User: How can a small helical binder grip a surface where exposed hydrophobic side chains and prolines sit among polar and charged groups? The target is large ribosomal subunit protein bL9 from the Parcubacteria group, possibly one domain of it, and the minibinder has 80 residues.

Target sequence: MTMKIVLLKDIAGVGRKNDVKNVSDGYALNFLIPKKLATPGTPAIIAHAERMKSEQAKEREVQENLLFKNLSGVEGVKIELSCKASDKGHLFASIHKEAIVAELKKQTRIDMLPEFLQLDKPIKEVGEHKIGVRVQDKTGGFTLVVTAA

Starting design: GRRRRRRRLRKEMKKNLENIIQIRRMIKLVKKQIKSKKKDKETKDPFRKLAIMLKQELQLALKLQKRLEKELEEAEEEEQ

This is the structural model for those sequences.
């Protein structure tokens, strides 16, 4: 004989938290329920579990869309920054990741953390500079144009 | 229409009856587990809390069945 249960935790080979499963009575009563890994699936408990699964799916979708928009939004973007420079085009103060991120937000309204910028050395010269961006295993880039004030 | 409402009520009653049968079976199994346990864990026994919860769920399901039966009787009388 089997009974319906709702999982309280992720269990490898069985299912994820809030899944409704049919399991043998013995497995449920002698293992899952005593170890607080599952509870019997009454209509009220099943309805609650299904609501929780739906809310978790919506939260994940929102997070994924935000990551995509930020990376997609910087591709091909050009931003400009005017800095004091010598006659040879050398900056008196180098440009660090934090300043680049601030200017990106100001000009494009894109929020980016300095740690996502792939910048080995601070920028010390006028000109066009390609700024790589990496978020997890995805990459993108934009262009910073530095001009002499 | 009236025919769809009666069909829906009968379907809900059948489903709720199946739920009642399953909850009673779960109560029987949980009571069996409580009898097989030693008394020194009675106040912390998760099966005792589960039995209380299942009995409450059973009472709600029984009330729903009675309400659905009344609604179906009213729908059948309107057909005359």
């Amino acid at each position: 004989m089997t009974m319906k249960i709702v999982l309280l935790k992720d269990i490898a080979g069985v299912g994820r938290k809030n899944d409704v499963k049919n399991v043998s009575d013995g497995y449920a009563l002698n293992f899952l329920i005593p170890k607080k890994l599952a509870t019997p699936g009454t209509p009220a408990i099943i309805a609650h579990a299904e609501r929780m699964k739906s809310e978790q799916a919506k939260e994940r979708e929102v997070q994924e869309n935000l990551l995509f928009k930020n990376l997609s939004g910087v591709e091909g973007v050009k931003i400009e920054l005017s800095c004091k420079a010598s006659d040879k085009g050398h900056l008196f103060a180098s440009i660090h990741k934090e300043a680049i991120v601030a200017e990106l937000k100001k000009q494009t309204r894109i929020d980016m953390l300095p740690e996502f910028l792939q910048l080995d050395k601070p920028i010390k010269e006028v000109g066009e500079h390609k700024i790589g961006v990496r978020v997890q295993d995805k990459t993108g880039g934009f262009t910073l144009v530095v001009t002499a004030a | 229409g009236r025919r769809r409402r009666r069909r829906r009520l009968r379907k809900e009653m059948k489903k709720n009856l199946e739920n009642i049968i399953q909850i009673r079976r779960m109560i029987k199994l949980v009571k069996k587990q409580i009898k097989s346990k030693k008394k020194d864990k009675e106040t912390k026994d998760p099966f005792r809390k589960l039995a209380i919860m299942l009995k409450q769920e059973l009472q709600l399901a029984l009330k729903l069945q009675k309400r659905l039966e009344k609604e179906l009787e009213e729908a059948e009388e309107e057909e005359q």

Advisor: It has to cover the nonpolar patches without stranding polar groups away from water or a partner. The structures and binding outcomes here are all predictions, with no measurements behind them.

On the binder's first helix, N19 rests against target P43, R25 meets target M1 and forms a salt bridge with D25, and M26 covers target M3 and P40. Binder L29 and Q33 both meet the target's own L29. On the second helix, F47 lies against target L29, I33 and P34, while binder L50, M53 and E57 meet target P40, I45 and T42, respectively. This design is the first template, the running best on which each variant is built.

User: What's the likely effect of L54Q with E57L?

Advisor: Likely a large loss in binding. In the template, L54 grazes target T42 and E57 sits against it, but the variant cannot be placed reliably on the target. Swapping the polar and nonpolar positions may mismatch that threonine, though either edit could be responsible.

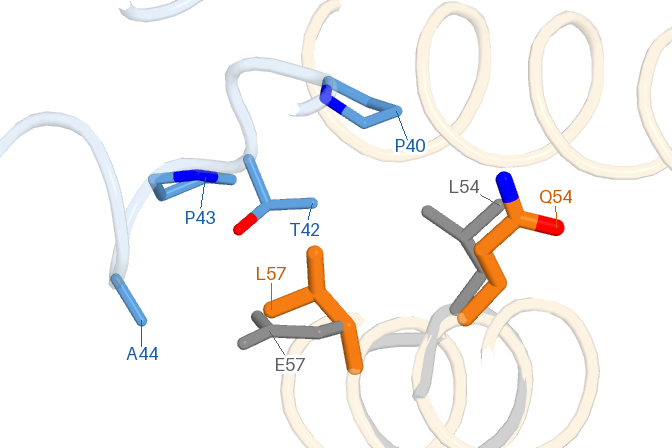
L54Q and E57L, laid onto the template's pose near target P40, T42, P43 and A44, with old side chains gray, new ones orange and target residues blue. Each close-up shows one of several predicted models, with close polar atoms joined by dashes; the text goes by what most predictions agree on, which may be fewer bonds.

User: Would you keep the N19W variant or drop it?

Advisor: Drop it; predicted binding suffers badly. N19 rests against target P43, and with tryptophan there, no dependable complex emerges. The large ring may not fit where a small amide does.

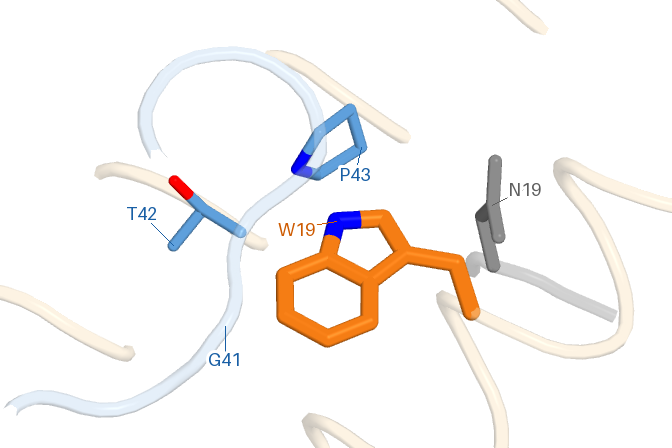
N19W beside target G41, T42 and P43.

User: Is the variant with R25Q and M26L going to bind the target worse?

Advisor: Yes, far worse in the prediction, and its position on the target is uncertain. Neutral glutamine cannot reproduce R25's salt bridge to target D25, and branched leucine may fit target M3 and P40 less well than methionine. The two effects cannot be separated here.

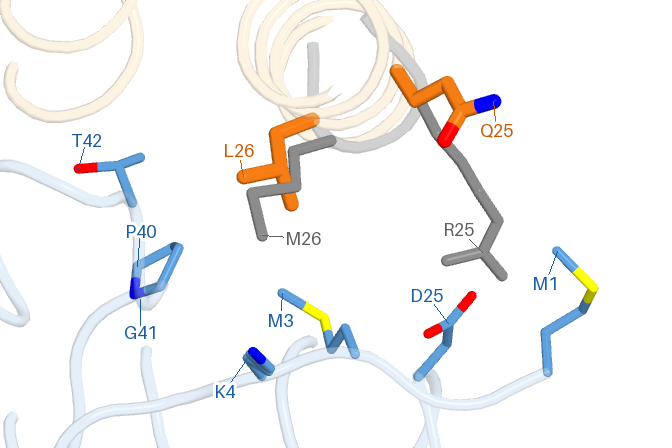
R25Q and M26L with target M1, M3, K4, D25, P40, G41 and T42.

User: In the computational model, do R7E and Q56K tighten or loosen the complex?

Advisor: Neither; the modelled binding is about the same, and the template stays. Neither position 7 on the first helix nor 56 on the second holds a steady target contact before or after, which probably explains why the charge changes are tolerated.

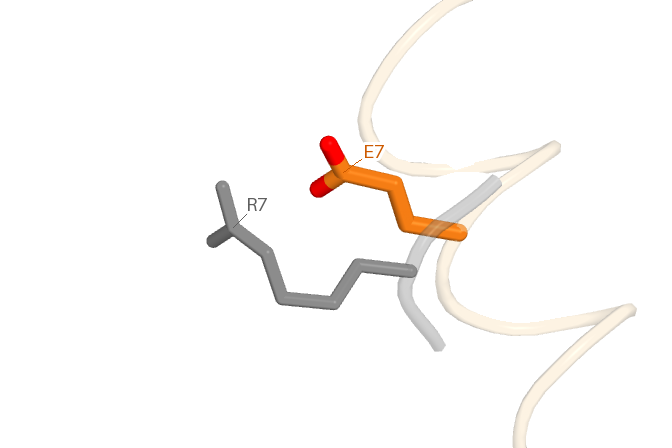
R7E, with no target residue close enough to draw.

User: What are R25V and M26E likely to do?

Advisor: They likely cause a large loss in binding, with no trustworthy arrangement of the complex. Valine cannot pair with target D25 as arginine does, and glutamate brings a charge to the spot where methionine covers nonpolar target M3 and P40. Either could be costly.

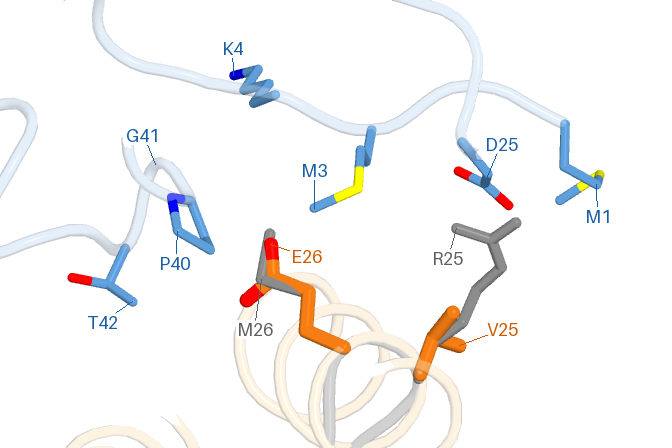
R25V and M26E, laid onto the template's pose near target M1, M3, K4, D25, P40, G41 and T42.

User: Would you keep or drop I23Q with L29R?

Advisor: Drop it; binding is expected to fall sharply. I23 brushes target P43, and binder L29 lies against target D25 and L29. The new contacts are unresolved, but replacing both hydrophobic side chains with polar ones, one of them charged, plausibly spoils this face of the first helix.

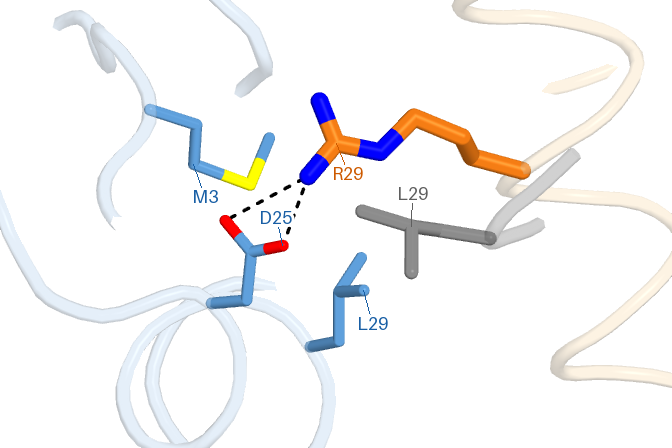
Binder L29R near target M3, D25 and L29.

User: Will N19Q with Q33Y bind worse?

Advisor: Yes, much worse by prediction. N19 meets target P43 and Q33 meets target L29, whereas the variant has no reliable placement. Both side chains grow, so crowding at either end of the interface is possible.

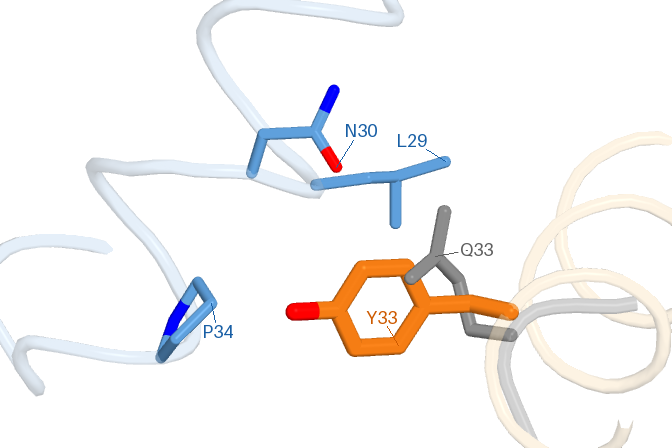
Q33Y near target L29, N30 and P34.

User: Do R25K and L29I tighten or loosen the modelled complex?

Advisor: They loosen the modelled complex greatly, leaving its geometry in doubt. Lysine keeps the charge facing target D25 but lacks arginine's reach and its broad hydrogen-bonding group. Isoleucine stays hydrophobic opposite target L29 but branches nearer the backbone. Shape seems to matter at one or both positions.

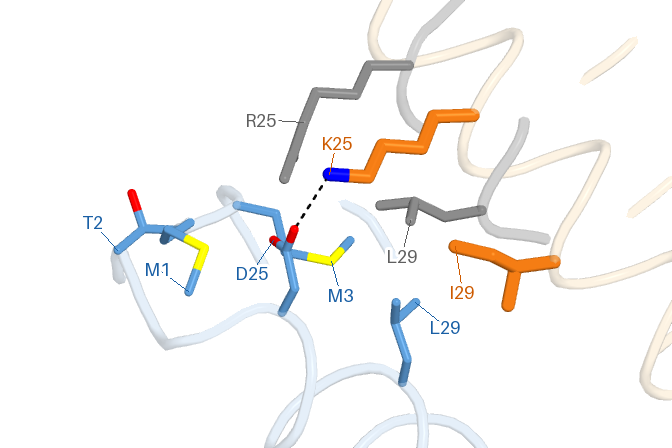
Binder R25K and L29I with target M1, T2, M3, D25 and L29.

User: What's the likely effect of R25K with Q33I?

Advisor: Likely a large loss in binding. The template's contacts from R25 to target M1 and D25, and from Q33 to target L29, give way to an uncertain complex. Every variant that replaces R25 fares badly, which suggests the arginine matters, although each carries a second edit.

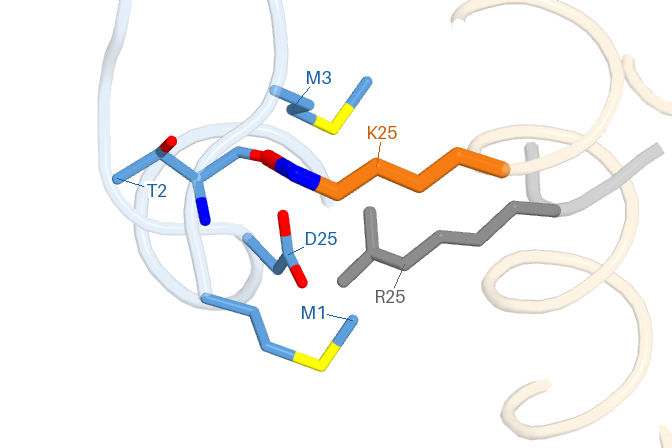
R25K beside target M1, T2, M3 and D25.

User: Is I23T with E77A one to keep or drop?

Advisor: Drop it; predicted binding suffers. The smaller, more polar threonine loses I23's light touch on target P43, while position 77 on the second helix has no steady contact either way. That points toward I23T without isolating it.

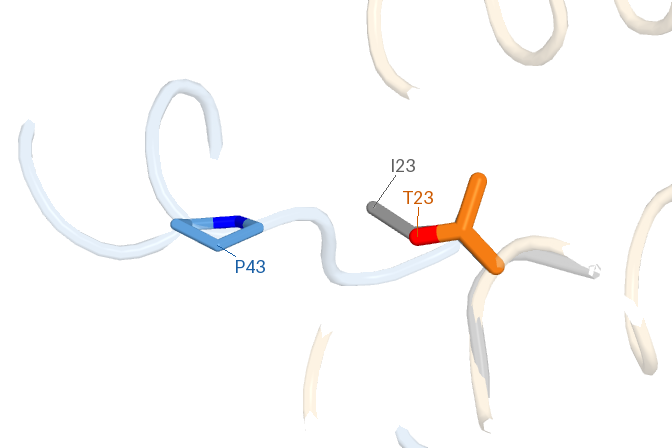
I23T near target P43.

User: Is the variant with M26W and K39W going to bind worse?

Advisor: No, it is predicted to bind better, and it becomes the template. W26 keeps methionine's contacts with target M3 and P40 and extends to G41 and T42. In the binder's loop, K39 has no steady partner, whereas W39 lies against target N30 and P34. Binder K38 also gains a hydrogen bond to target N30, and binder P46 meets target K36.

Flat aromatic rings suit proline rings and the exposed backbone around glycine, so both tryptophans plausibly help, but their shares are unknown.

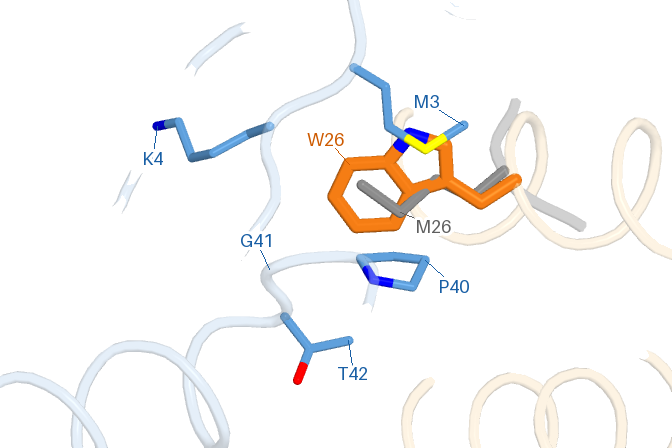
M26W with target M3, K4, P40, G41 and T42.

User: In the model, does E57R tighten or loosen the complex?

Advisor: It loosens the predicted complex severely. E57 sits against target T42, just before a target helix begins, and the arginine variant has no dependable placement. The start of a helix exposes backbone NH groups that favor negative charge, so a longer, positive side chain is probably a poor match.

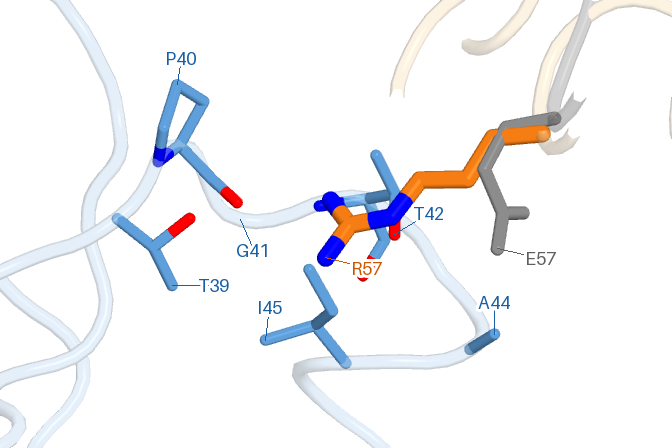
E57R, laid onto the template's pose near target T39, P40, G41, T42, A44 and I45.

User: What are L29F and F47I likely to do?

Advisor: They likely weaken binding greatly. In the template, binder L29 meets target L29 and F47 covers target I33 and P34, but where the variant sits is unclear. A ring at position 29 may crowd the interface, while isoleucine at 47 may leave part of that patch uncovered. Either or both could be at fault.

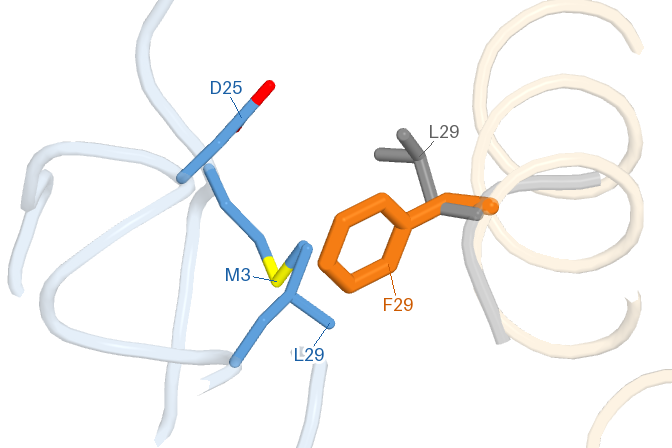
Binder L29F, laid onto the template's pose near target M3, D25 and L29.

User: Would you keep or drop M53V?

Advisor: Drop it; predicted binding weakens. M53 reaches from the second helix to lie against target I45, which valine only grazes. The shorter side chain seems unable to fill that hydrophobic gap, and valine is also less suited to a helix.

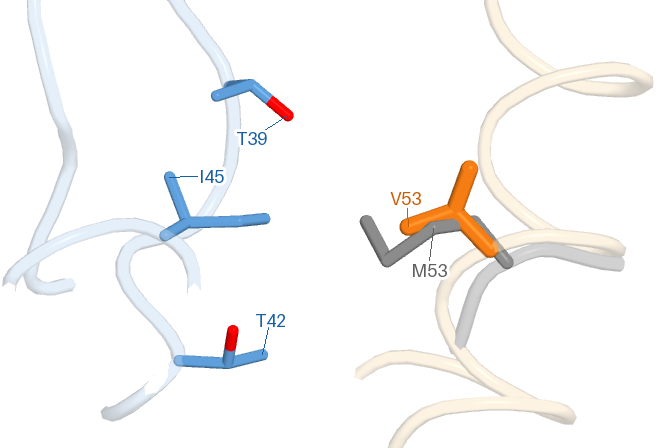
M53V near target T39, T42 and I45.

User: Is the variant with V30I and A61L going to bind worse?

Advisor: No, better in the prediction, making this the template. V30 on the first helix has no steady contact, while the slightly larger I30 just reaches target L29. Position 61 on the second helix has none before or after. Elsewhere, binder I23 now meets target T42, W26 reaches target K4, and E57 hydrogen-bonds to target T42. The helices may settle into a closer fit, since the edited residues' own contacts explain little, and neither edit can take sole credit.

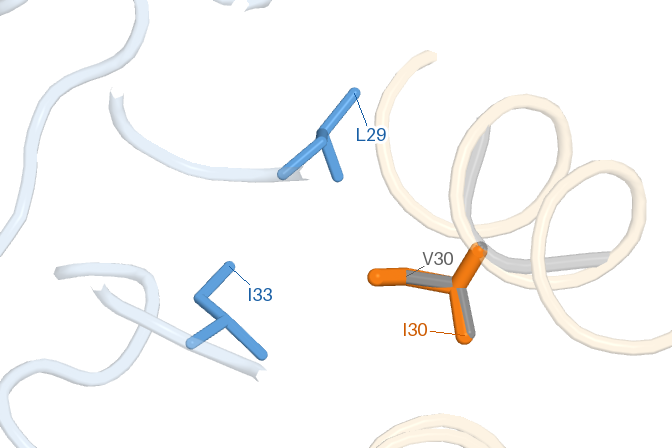
V30I near target L29 and I33.

User: Does P46V tighten or loosen the computed complex?

Advisor: It tightens the computed complex, so the edit joins the template. P46, early in the second helix, lightly touches target I33, P34 and K36. Valine brushes only I33 and K36, so its own contacts do not explain the gain. However, binder T43 now rests on target P34. Replacing proline restores a backbone NH and may let this stretch of helix sit more favorably.

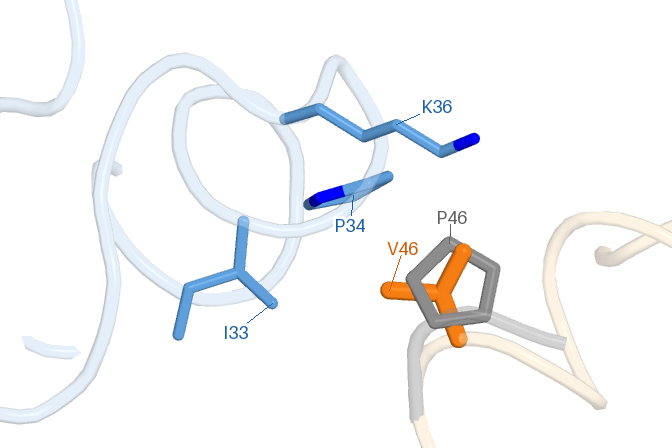
P46V beside target I33, P34 and K36.

User: What's the likely effect of F47Y with L54D?

Advisor: Likely a loss in binding, so neither is kept. Y47 retains phenylalanine's contacts with target I33 and P34 and adds a hydrogen bond to the backbone of target L29. D54 skims target P40 and T42, as leucine does. The contacts alone do not explain the loss. Partly burying a carboxylate or a hydroxyl may cost more than the new bond returns.

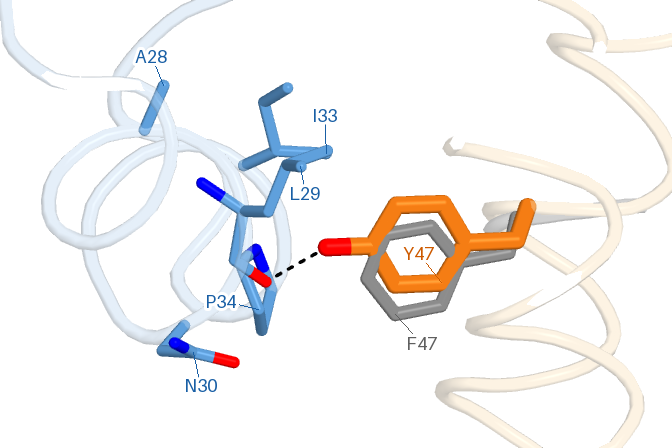
F47Y with target A28, L29, N30, I33 and P34.

User: Which design comes out best overall?

Advisor: The template carrying M26W, V30I, K39W, P46V and A61L. It is predicted to bind far better than the starting design, and its interface is modelled with confidence.

Final design: GRRRRRRRLRKEMKKNLENIIQIRRWIKLIKKQIKSKKWDKETKDVFRKLAIMLKQELQLLLKLQKRLEKELEEAEEEEQ

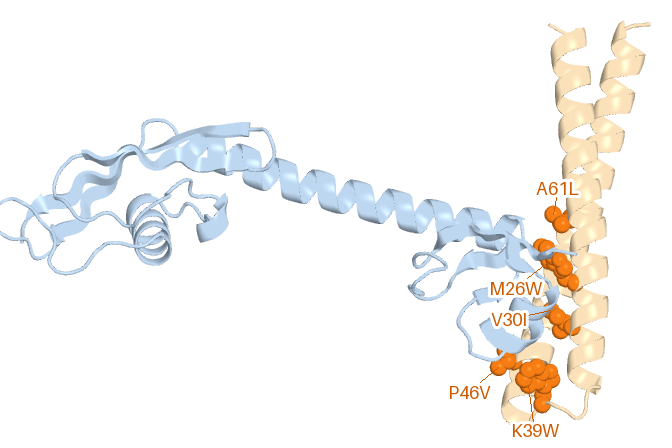
The whole final complex, with the target pale blue, the binder pale orange and the side chains that differ from the start as orange spheres.

User: What does this target want from a binder?

Advisor: The predictions favor broad nonpolar cover, with aromatic rings over the target's prolines. Binder W26 spans target M3, K4 and P40 through T42, while W39 and F47 share target P34. Aliphatic side chains fill in around them: binder I23 on target T42, L29 on target L29, L50 on target P40, and the long M53 on target I45. Valine is preferred to proline at binder position 46, and I30 and L61 help as a pair.

The favored polar contacts are binder R25 pairing with target D25, K38 bonding to target N30, and E57 bonding to target T42 and the backbone of A44. The binder's modest amides, N19 and Q33, rest on target P43 and L29.

The predictions argue most directly against bulk at binder position 19, a short side chain at 53 and arginine at 57. Paired edits also warn against replacing R25, L29, Q33 or F47, or making 23 or 54 polar, though they leave the blame unassigned.